Student: Which surface of the flagellar secretion chaperone FliS does this minibinder cover?

The target is: MYQVQDGYSQYKEIDLAARTAAASPLELVLVLFSGLMDELERAKSHIEGRRFEKKAQSINKCIDILNALTSSLEFETGGELVVNLSRLYDHCVYRLYEASGELSAEKIDEVMLILSNLREGWEGLSGKLG

The starting binder is: QSAEELAAALFRFQRKAIRELAKGARIVVESRRDDASPEDRREIDRLADELFDALERGDAREAVRLGREILRL

In silico complex, binder last:
């Protein structure tokens, strides 16, 4: 969209860049969520195809990504929100262990739904910063 | 409560957060690479080198750009 540049517009661009730079960890989280959702789809496919070693590998990758997400949080300053996020990530890990042992694509879908809702929340926060 | 205060509370020490997220990024890249064609694997490997170099420099914006490009392959 074409716009005429002036001092006011330049000030807005500088402010936006600063807010975008400060939001970079949030954008990395969104990249990880995309990869995590892809890996969960792989795990479902391996269950359906009875490729149990590959299913275990995909589930372990999902768990490791979730643990990285938890470890990225600042618990000393994050308060109740960080605690609640970490609990939700830990719940997803527990459900993935269950899905793996039960060969349950349904429980993987449950985790994917939870993560989709979290992704929307992160996207909302990123949009406010960016 | 402002979005800036919320972000600061979540990721106060961005360098630490980026290092932990980089561990997840290695897994995401590996999985995308394993699914990719031989041609795409070469491009993914090149982009991954740049991505992890950017993360080591603390250039999270560049890392996000590269990560998104890898996921599109």
């Amino acid at each position: 969209m074409y716009q005429v540049q002036d001092g006011y517009s330049q000030y807005k661009e500088i402010d936006l860049a600063a807010r975008t730079a400060a939001a970079s960890p949030l954008e990395l989280v969104l990249v990880l969520f995309s990869g995590l959702m892809d890996e969960l789809e792989r795990a479902k496919s391996h269950i359906e195809g009875r490729r149990f070693e590959k299913k275990a590998q995909s589930i372990n990758k999902c768990i490791d990504i979730l643990n990285a997400l938890t470890s990225s949080l600042e618990f000393e300053t994050g308060g109740e929100l960080v605690v609640n996020l970490s609990r939700l990530y830990d719940h997803c890990v527990y459900r993935l262990y269950e899905a793996s042992g039960e060969l349950s694509a349904e429980k993987i879908d449950e985790v994917m739904l939870i993560l989709s809702n979290l992704r929307e929340g992160w996207e909302g926060l990123s949009g406010k910063l960016g | 409560q402002s979005a800036e205060e919320l972000a600061a509370a979540l990721f106060r020490f961005q360098r630490k957060a980026i290092r932990e997220l980089a561990k997840g990024a290695r897994i995401v890249v590996e999985s995308r690479r394993d699914d990719a064609s031989p041609e795409d694997r070469r491009e993914i490997d090149r982009l991954a080198d740049e991505l992890f170099d950017a993360l080591e420099r603390g250039d999270a914006r560049e890392a996000v750009r590269l990560g998104r490009e890898i996921l599109r392959l």

Tutor: A largely helical face, with a hydrophobic middle bordered by charged residues and a loop. Every structure and binding effect we discuss is computed, not measured. Each mutant is compared with the parent, the best binder so far.

Student: Binder A7 touches target L129. Is A to V at position 7 worse at binding?

Tutor: No, it is predicted to be far better, and becomes the parent. Valine reaches target L125 as well as L129, probably filling hydrophobic space that alanine leaves open.

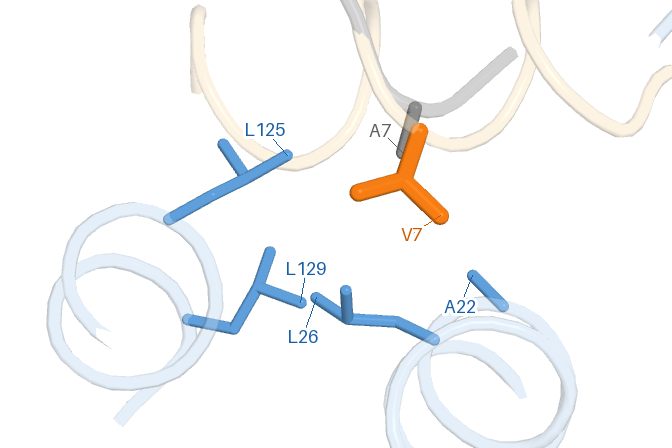
A to V at position 7 near target L125 and L129, with the old side chain gray, the new one orange and target residues blue. These views use one predicted model apiece and draw its polar contacts as dashes; a bond that most other predictions lack is treated as absent in the text.

Student: Binder S31 hydrogen-bonds to target E39 and K61. With S to D at position 31, is binding up, down or flat?

Tutor: Sharply down in the prediction. Aspartate forms salt bridges with target R42 and K61 but sits near E39, whose repulsion may outweigh them.

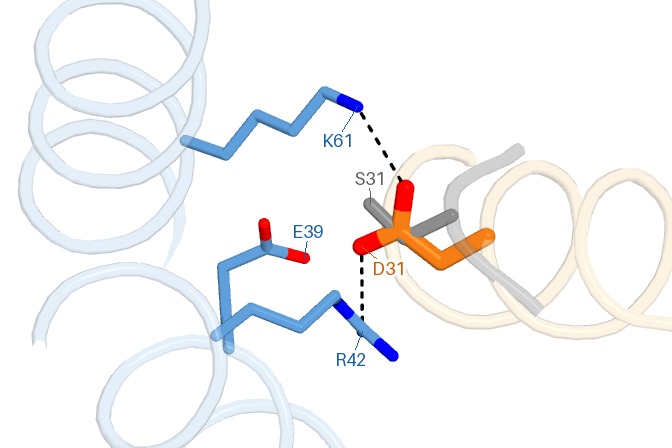
S to D at position 31, with target E39, R42 and K61.

Student: Binder L21 nestles among target P25, L28, V29, L32, L69 and S72. Does L to I at position 21 improve complementarity?

Tutor: No, predicted binding worsens greatly. Of those partners, only L28 remains. Isoleucine branches nearer the backbone, which probably fits this patch poorly.

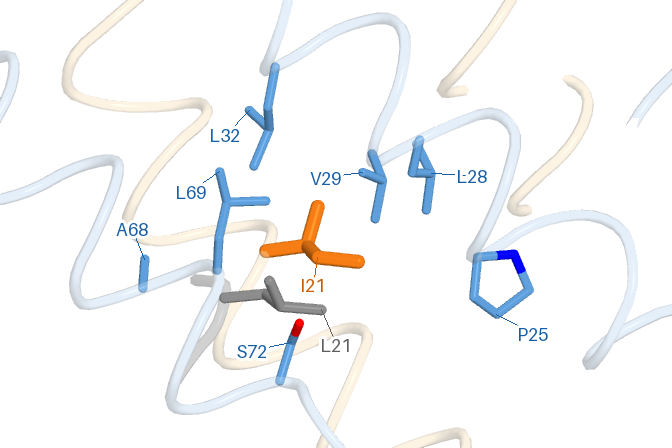
L to I at position 21, with target L28, V29 and L32.

Student: Binder L6 touches target L81 and L125, and binder V64 touches target E27 and L28. Is L to F at position 6 with V to F at position 64 beneficial?

Tutor: No, it is predicted to be highly detrimental. Binder F6 keeps the same partners, while F64 trades target L28 for V31. Either ring may be too bulky.

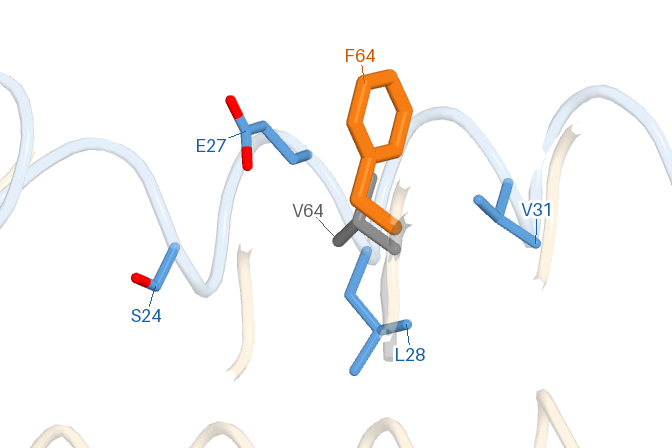
V to F at position 64, with target E27, L28 and V31.

Student: Binder L21 has its hydrophobic patch, and I27 lies against target K61, D64 and I65. Does L to M at position 21 with I to L at position 27 weaken or strengthen association?

Tutor: It greatly weakens the modelled association. Methionine loses target P25, L69 and S72, and leucine loses target K61. Shape seems to matter, though neither edit can be blamed alone.

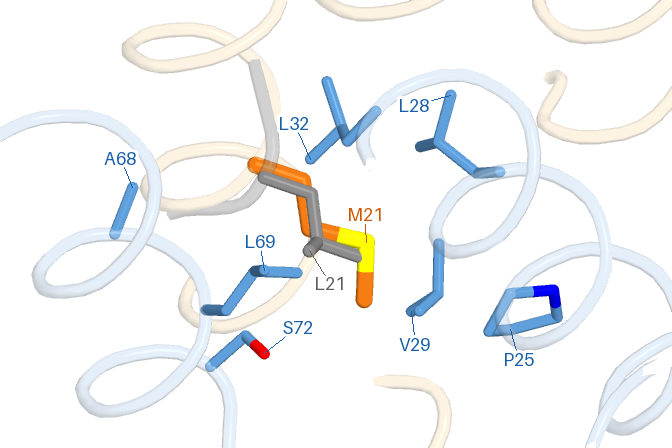
L to M at position 21, with target P25, L69 and S72.

Student: Binder A9 touches target T77 and hydrogen-bonds to it through the backbone. Binder Q14 touches target A21 and P25, bonding to A21's backbone. Does A to L at position 9 with Q to L at position 14 make the binder stickier?

Tutor: No, it is expected to be far less sticky. Binder L9 finds no lasting partner, and L14 only rests against target A21. Losing the hydrogen bonds is a plausible cause.

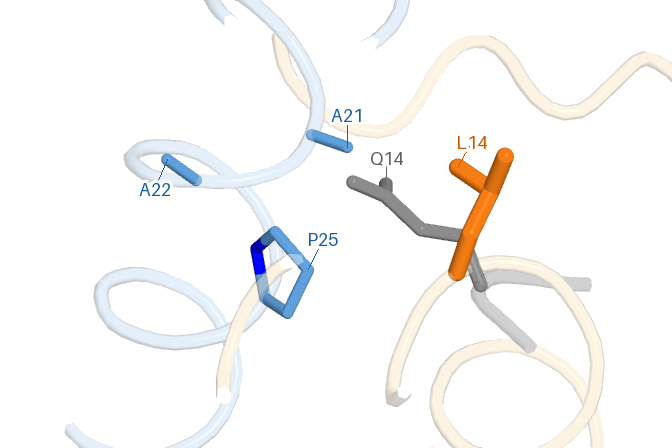
Q to L at position 14, with target A21, A22 and P25.

Student: Binder V64 meets target E27 and L28. Is V to A at position 64 worse than the parent?

Tutor: No, predicted binding is better, and the edit is carried forward. Alanine keeps target E27, while binder L71 gains target S34 and binder L10 gains target L73. A smaller side chain may let the binder settle more closely.

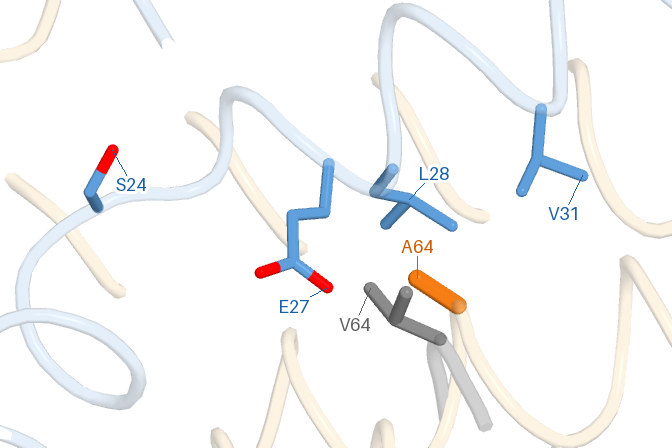
V to A at position 64, with target E27 and L28.

Student: Binder A3 touches target K128 and L129, and binder E4 also touches that leucine. Up, down or flat for A to P at position 3 with E to A at position 4?

Tutor: Flat, by prediction, so the parent stays. Proline keeps target K128, and alanine only grazes target R19, A22 and L129. These contacts with L129 may matter little, or the edits may offset each other.

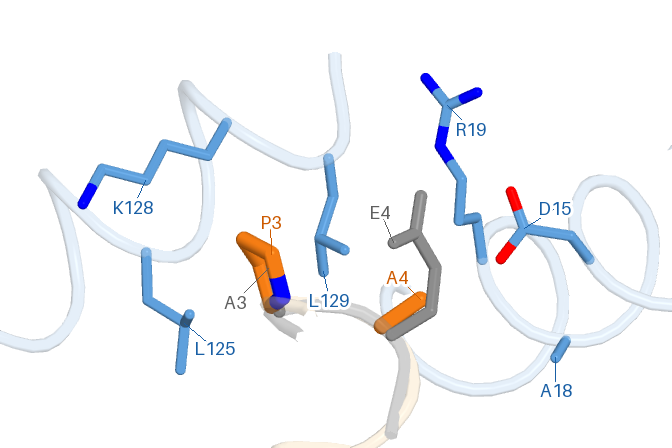
A to P at position 3 and E to A at position 4, with target R19, K128 and L129.

Student: Binder A25 just brushes target L32, as binder L55 does target L28. Does A to I at position 25 with L to R at position 55 improve the fit?

Tutor: No, computed binding worsens. Isoleucine meets target L28, V31 and L32, arginine has no stable contact, and binder V28 loses target I65. The extra bulk may shift the helix, or arginine may disturb the binder's own packing.

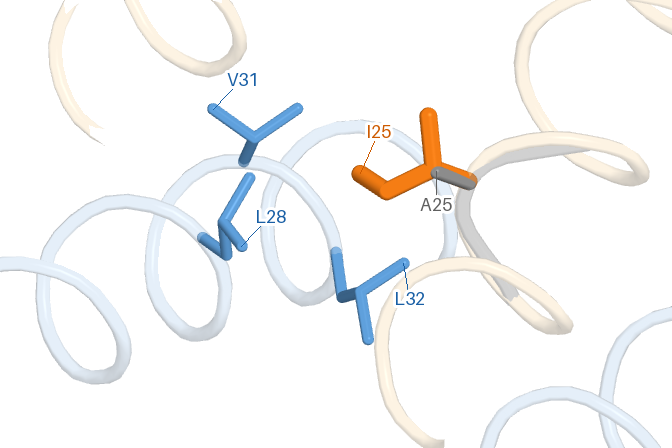
A to I at position 25, with target L28, V31 and L32.

Student: In this parent, binder S31 hydrogen-bonds to target E39 and R42. Does S to K at position 31 benefit engagement?

Tutor: No, it is predicted to be detrimental. Lysine lies against target E39, R42 and K61, and repulsion from R42 is a likely cost.

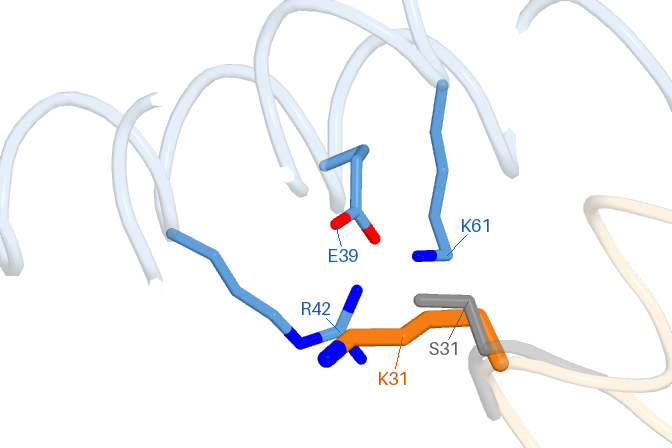
S to K at position 31, with target E39, R42 and K61.

Student: Binder F11 contacts target P25, V29, S72, L73 and W122, while binder G24 skims target L32, I65 and A68. Does F to I at position 11 with G to W at position 24 strengthen or weaken binding?

Tutor: It weakens predicted binding severely. No reliable arrangement of the complex emerges, so contacts cannot explain it. Losing the phenyl ring or crowding in tryptophan could each be responsible.

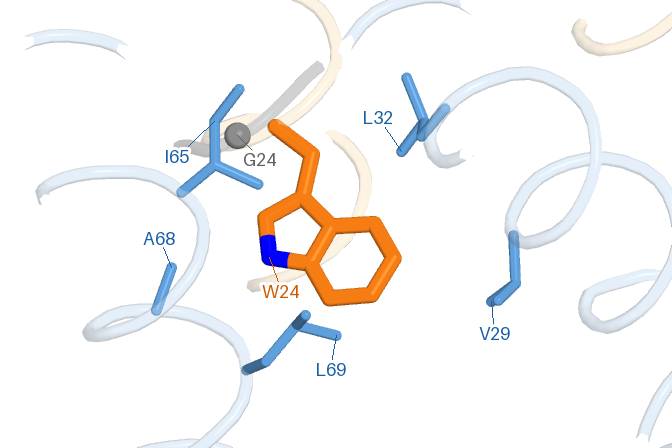
G to W at position 24, with target L32, I65 and A68.

Student: Binder A9 has its backbone bond to target T77, and binder V28 touches target G35 and I65. Is the binder stickier with A to L at position 9 and V to E at position 28?

Tutor: No, far less sticky in the prediction, and its placement is uncertain. Burying glutamate's charge could be costly, but leucine at position 9 also appears in another poor mutant.

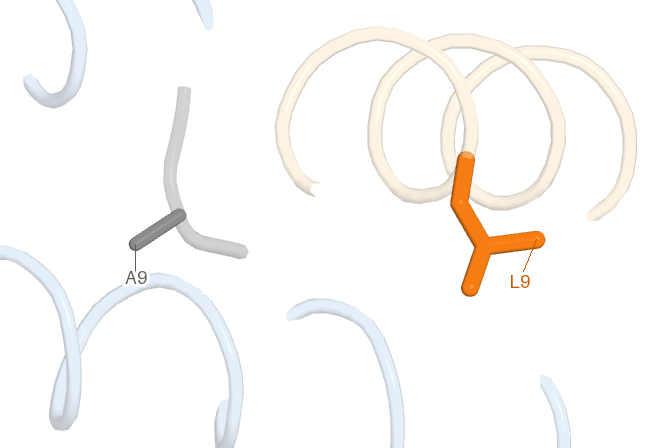
A to L at position 9, with the old binder laid onto the new pose and no target residue near enough to draw.

Student: Binder L21 still contacts target P25, L28, V29, L32, L69 and S72. Is L to S at position 21 worse?

Tutor: Yes, predicted binding is far worse. Serine keeps only target L28, and is probably too small and polar for this patch.

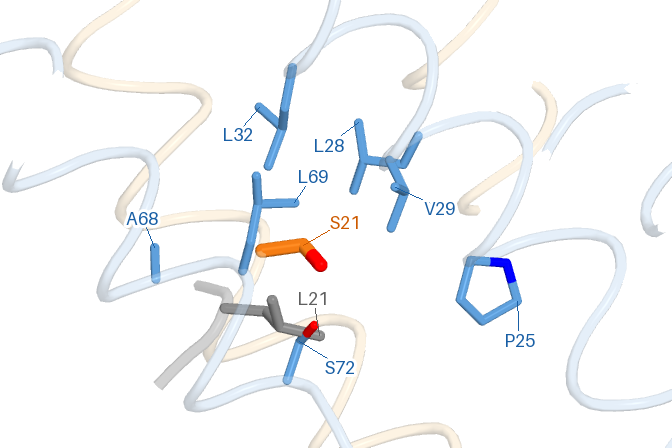
L to S at position 21, with target L28, V29 and L32.

Student: Binder E4 touches target L129, and binder F13 touches target E74. Do E to A at position 4 and F to N at position 13 send binding up, down or neither?

Tutor: Up, as computed, and both edits join the parent. Alanine now meets target R19, asparagine hardly reaches target E74, and binder K16 gains a hydrogen bond to the backbone of target S71. A polar residue may suit this loop better, but neither edit is tested alone.

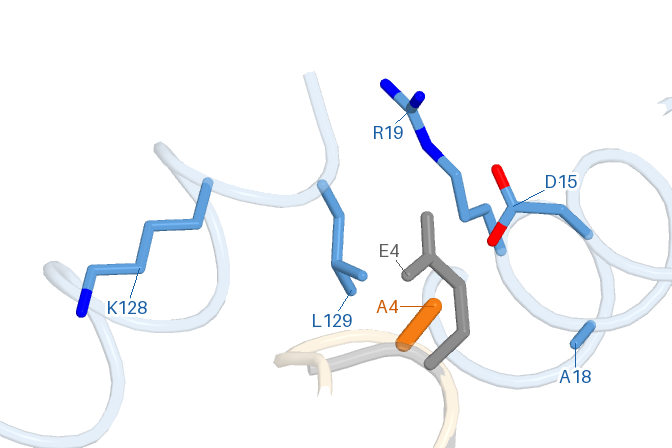
E to A at position 4, with target R19 and L129.

Student: Binder S31 now hydrogen-bonds to target E39, R42 and K61. Does S to G at position 31 improve complementarity?

Tutor: No, predicted binding is about unchanged, so serine stays. Glycine scarcely reaches those residues, while binder D34 gains a salt bridge to target K61. Serine's bonds appear dispensable.

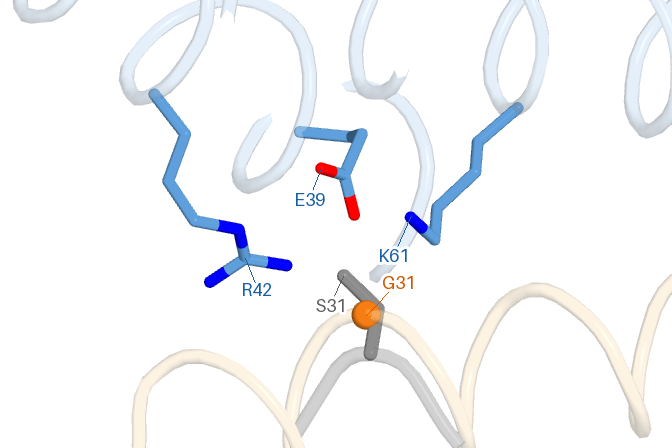
S to G at position 31, with target E39, R42 and K61.

Student: Binder Q14 engages target A21 and P25, and binder L55 grazes target L28. Is Q to R at position 14 with L to A at position 55 beneficial?

Tutor: No, it is predicted to be inconsequential and is not kept. Arginine retains target P25 and bonds to the backbone of A23 instead of A21, perhaps an even exchange. Alanine makes no persistent contact.

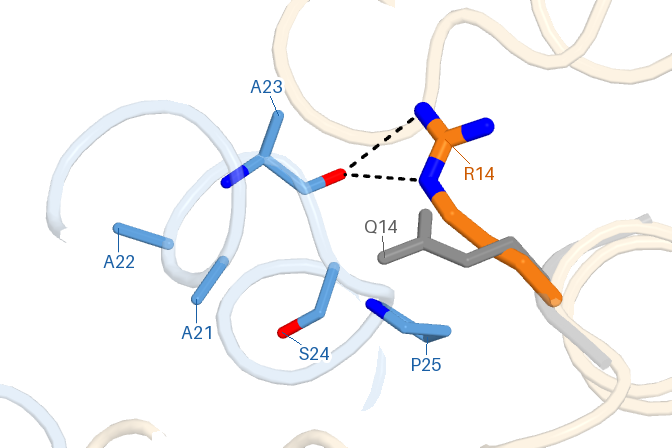
Q to R at position 14, with target A21, A23 and P25.

Student: Binder D35 forms a salt bridge with target R42, as binder R61 does with target E27. Does D to E at position 35 with R to N at position 61 weaken or strengthen association?

Tutor: Neither, in the prediction, and the parent stands. Glutamate still touches target R42 and asparagine skims target E27, but both bridges disappear. Competition from water may limit their worth.

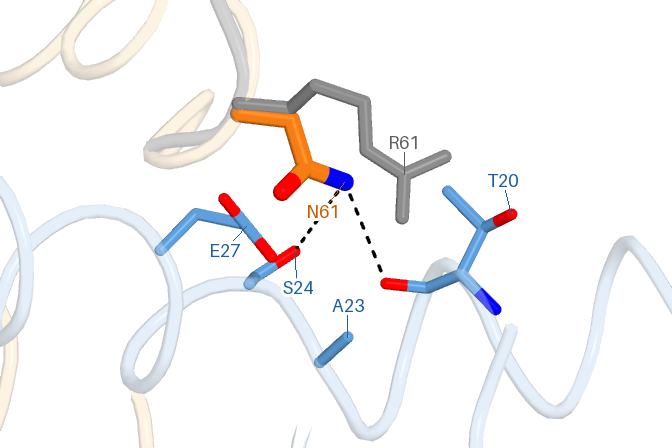
R to N at position 61, with target A23, S24 and E27.

Student: Binder R12 rests against target E74 and T77. Does R to A at position 12 make it stickier?

Tutor: No, it is expected to be about equally sticky, so arginine stays. Alanine keeps both contacts, suggesting that the long charged chain adds little.

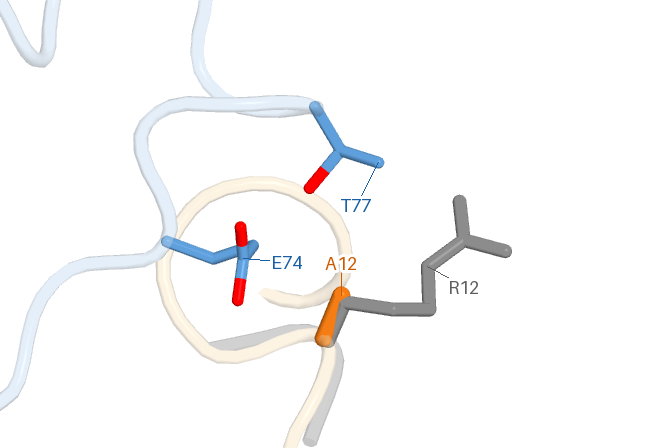
R to A at position 12, with target E74 and T77.

Student: Which design is best overall?

Tutor: The one combining E to A at position 4, A to V at position 7, F to N at position 13 and V to A at position 64. It is predicted to bind far better than the start, with a confidently modelled interface.

Its sequence is: QSAAELVAALFRNQRKAIRELAKGARIVVESRRDDASPEDRREIDRLADELFDALERGDAREAARLGREILRL

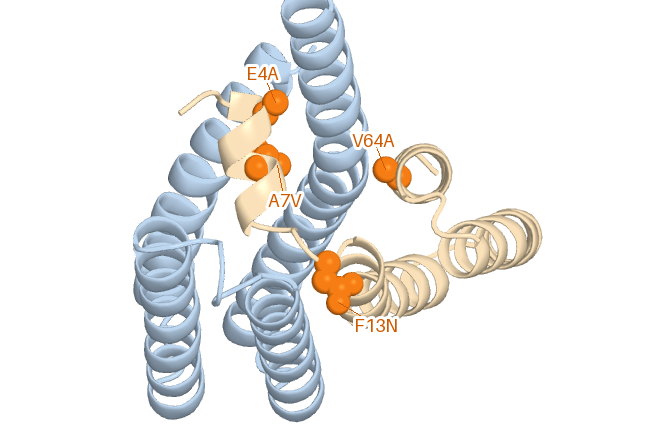
The final complex, with the target pale blue, the binder pale orange and side chains that differ from the start as orange spheres.

Student: What does this target want from a binder?

Tutor: The predictions favor closely fitted hydrophobic side chains: leucine at position 21 against target P25, L28, V29 and L32, valine at 7 against target L125 and L129, and a small alanine at 64. Binder L6, A9, F11, G24, I27 and V28 look worth keeping, although that evidence comes from paired edits.

They also favor a small, uncharged residue at 31, amid the target's mixed charges, and probably a side chain at 14 that can donate a hydrogen bond to the target's backbone. Binder positions 12, 35 and 61 appear more forgiving. The predictions argue against reshaping binder L21, placing either charge at 31, or assuming that more bulk means a better fit.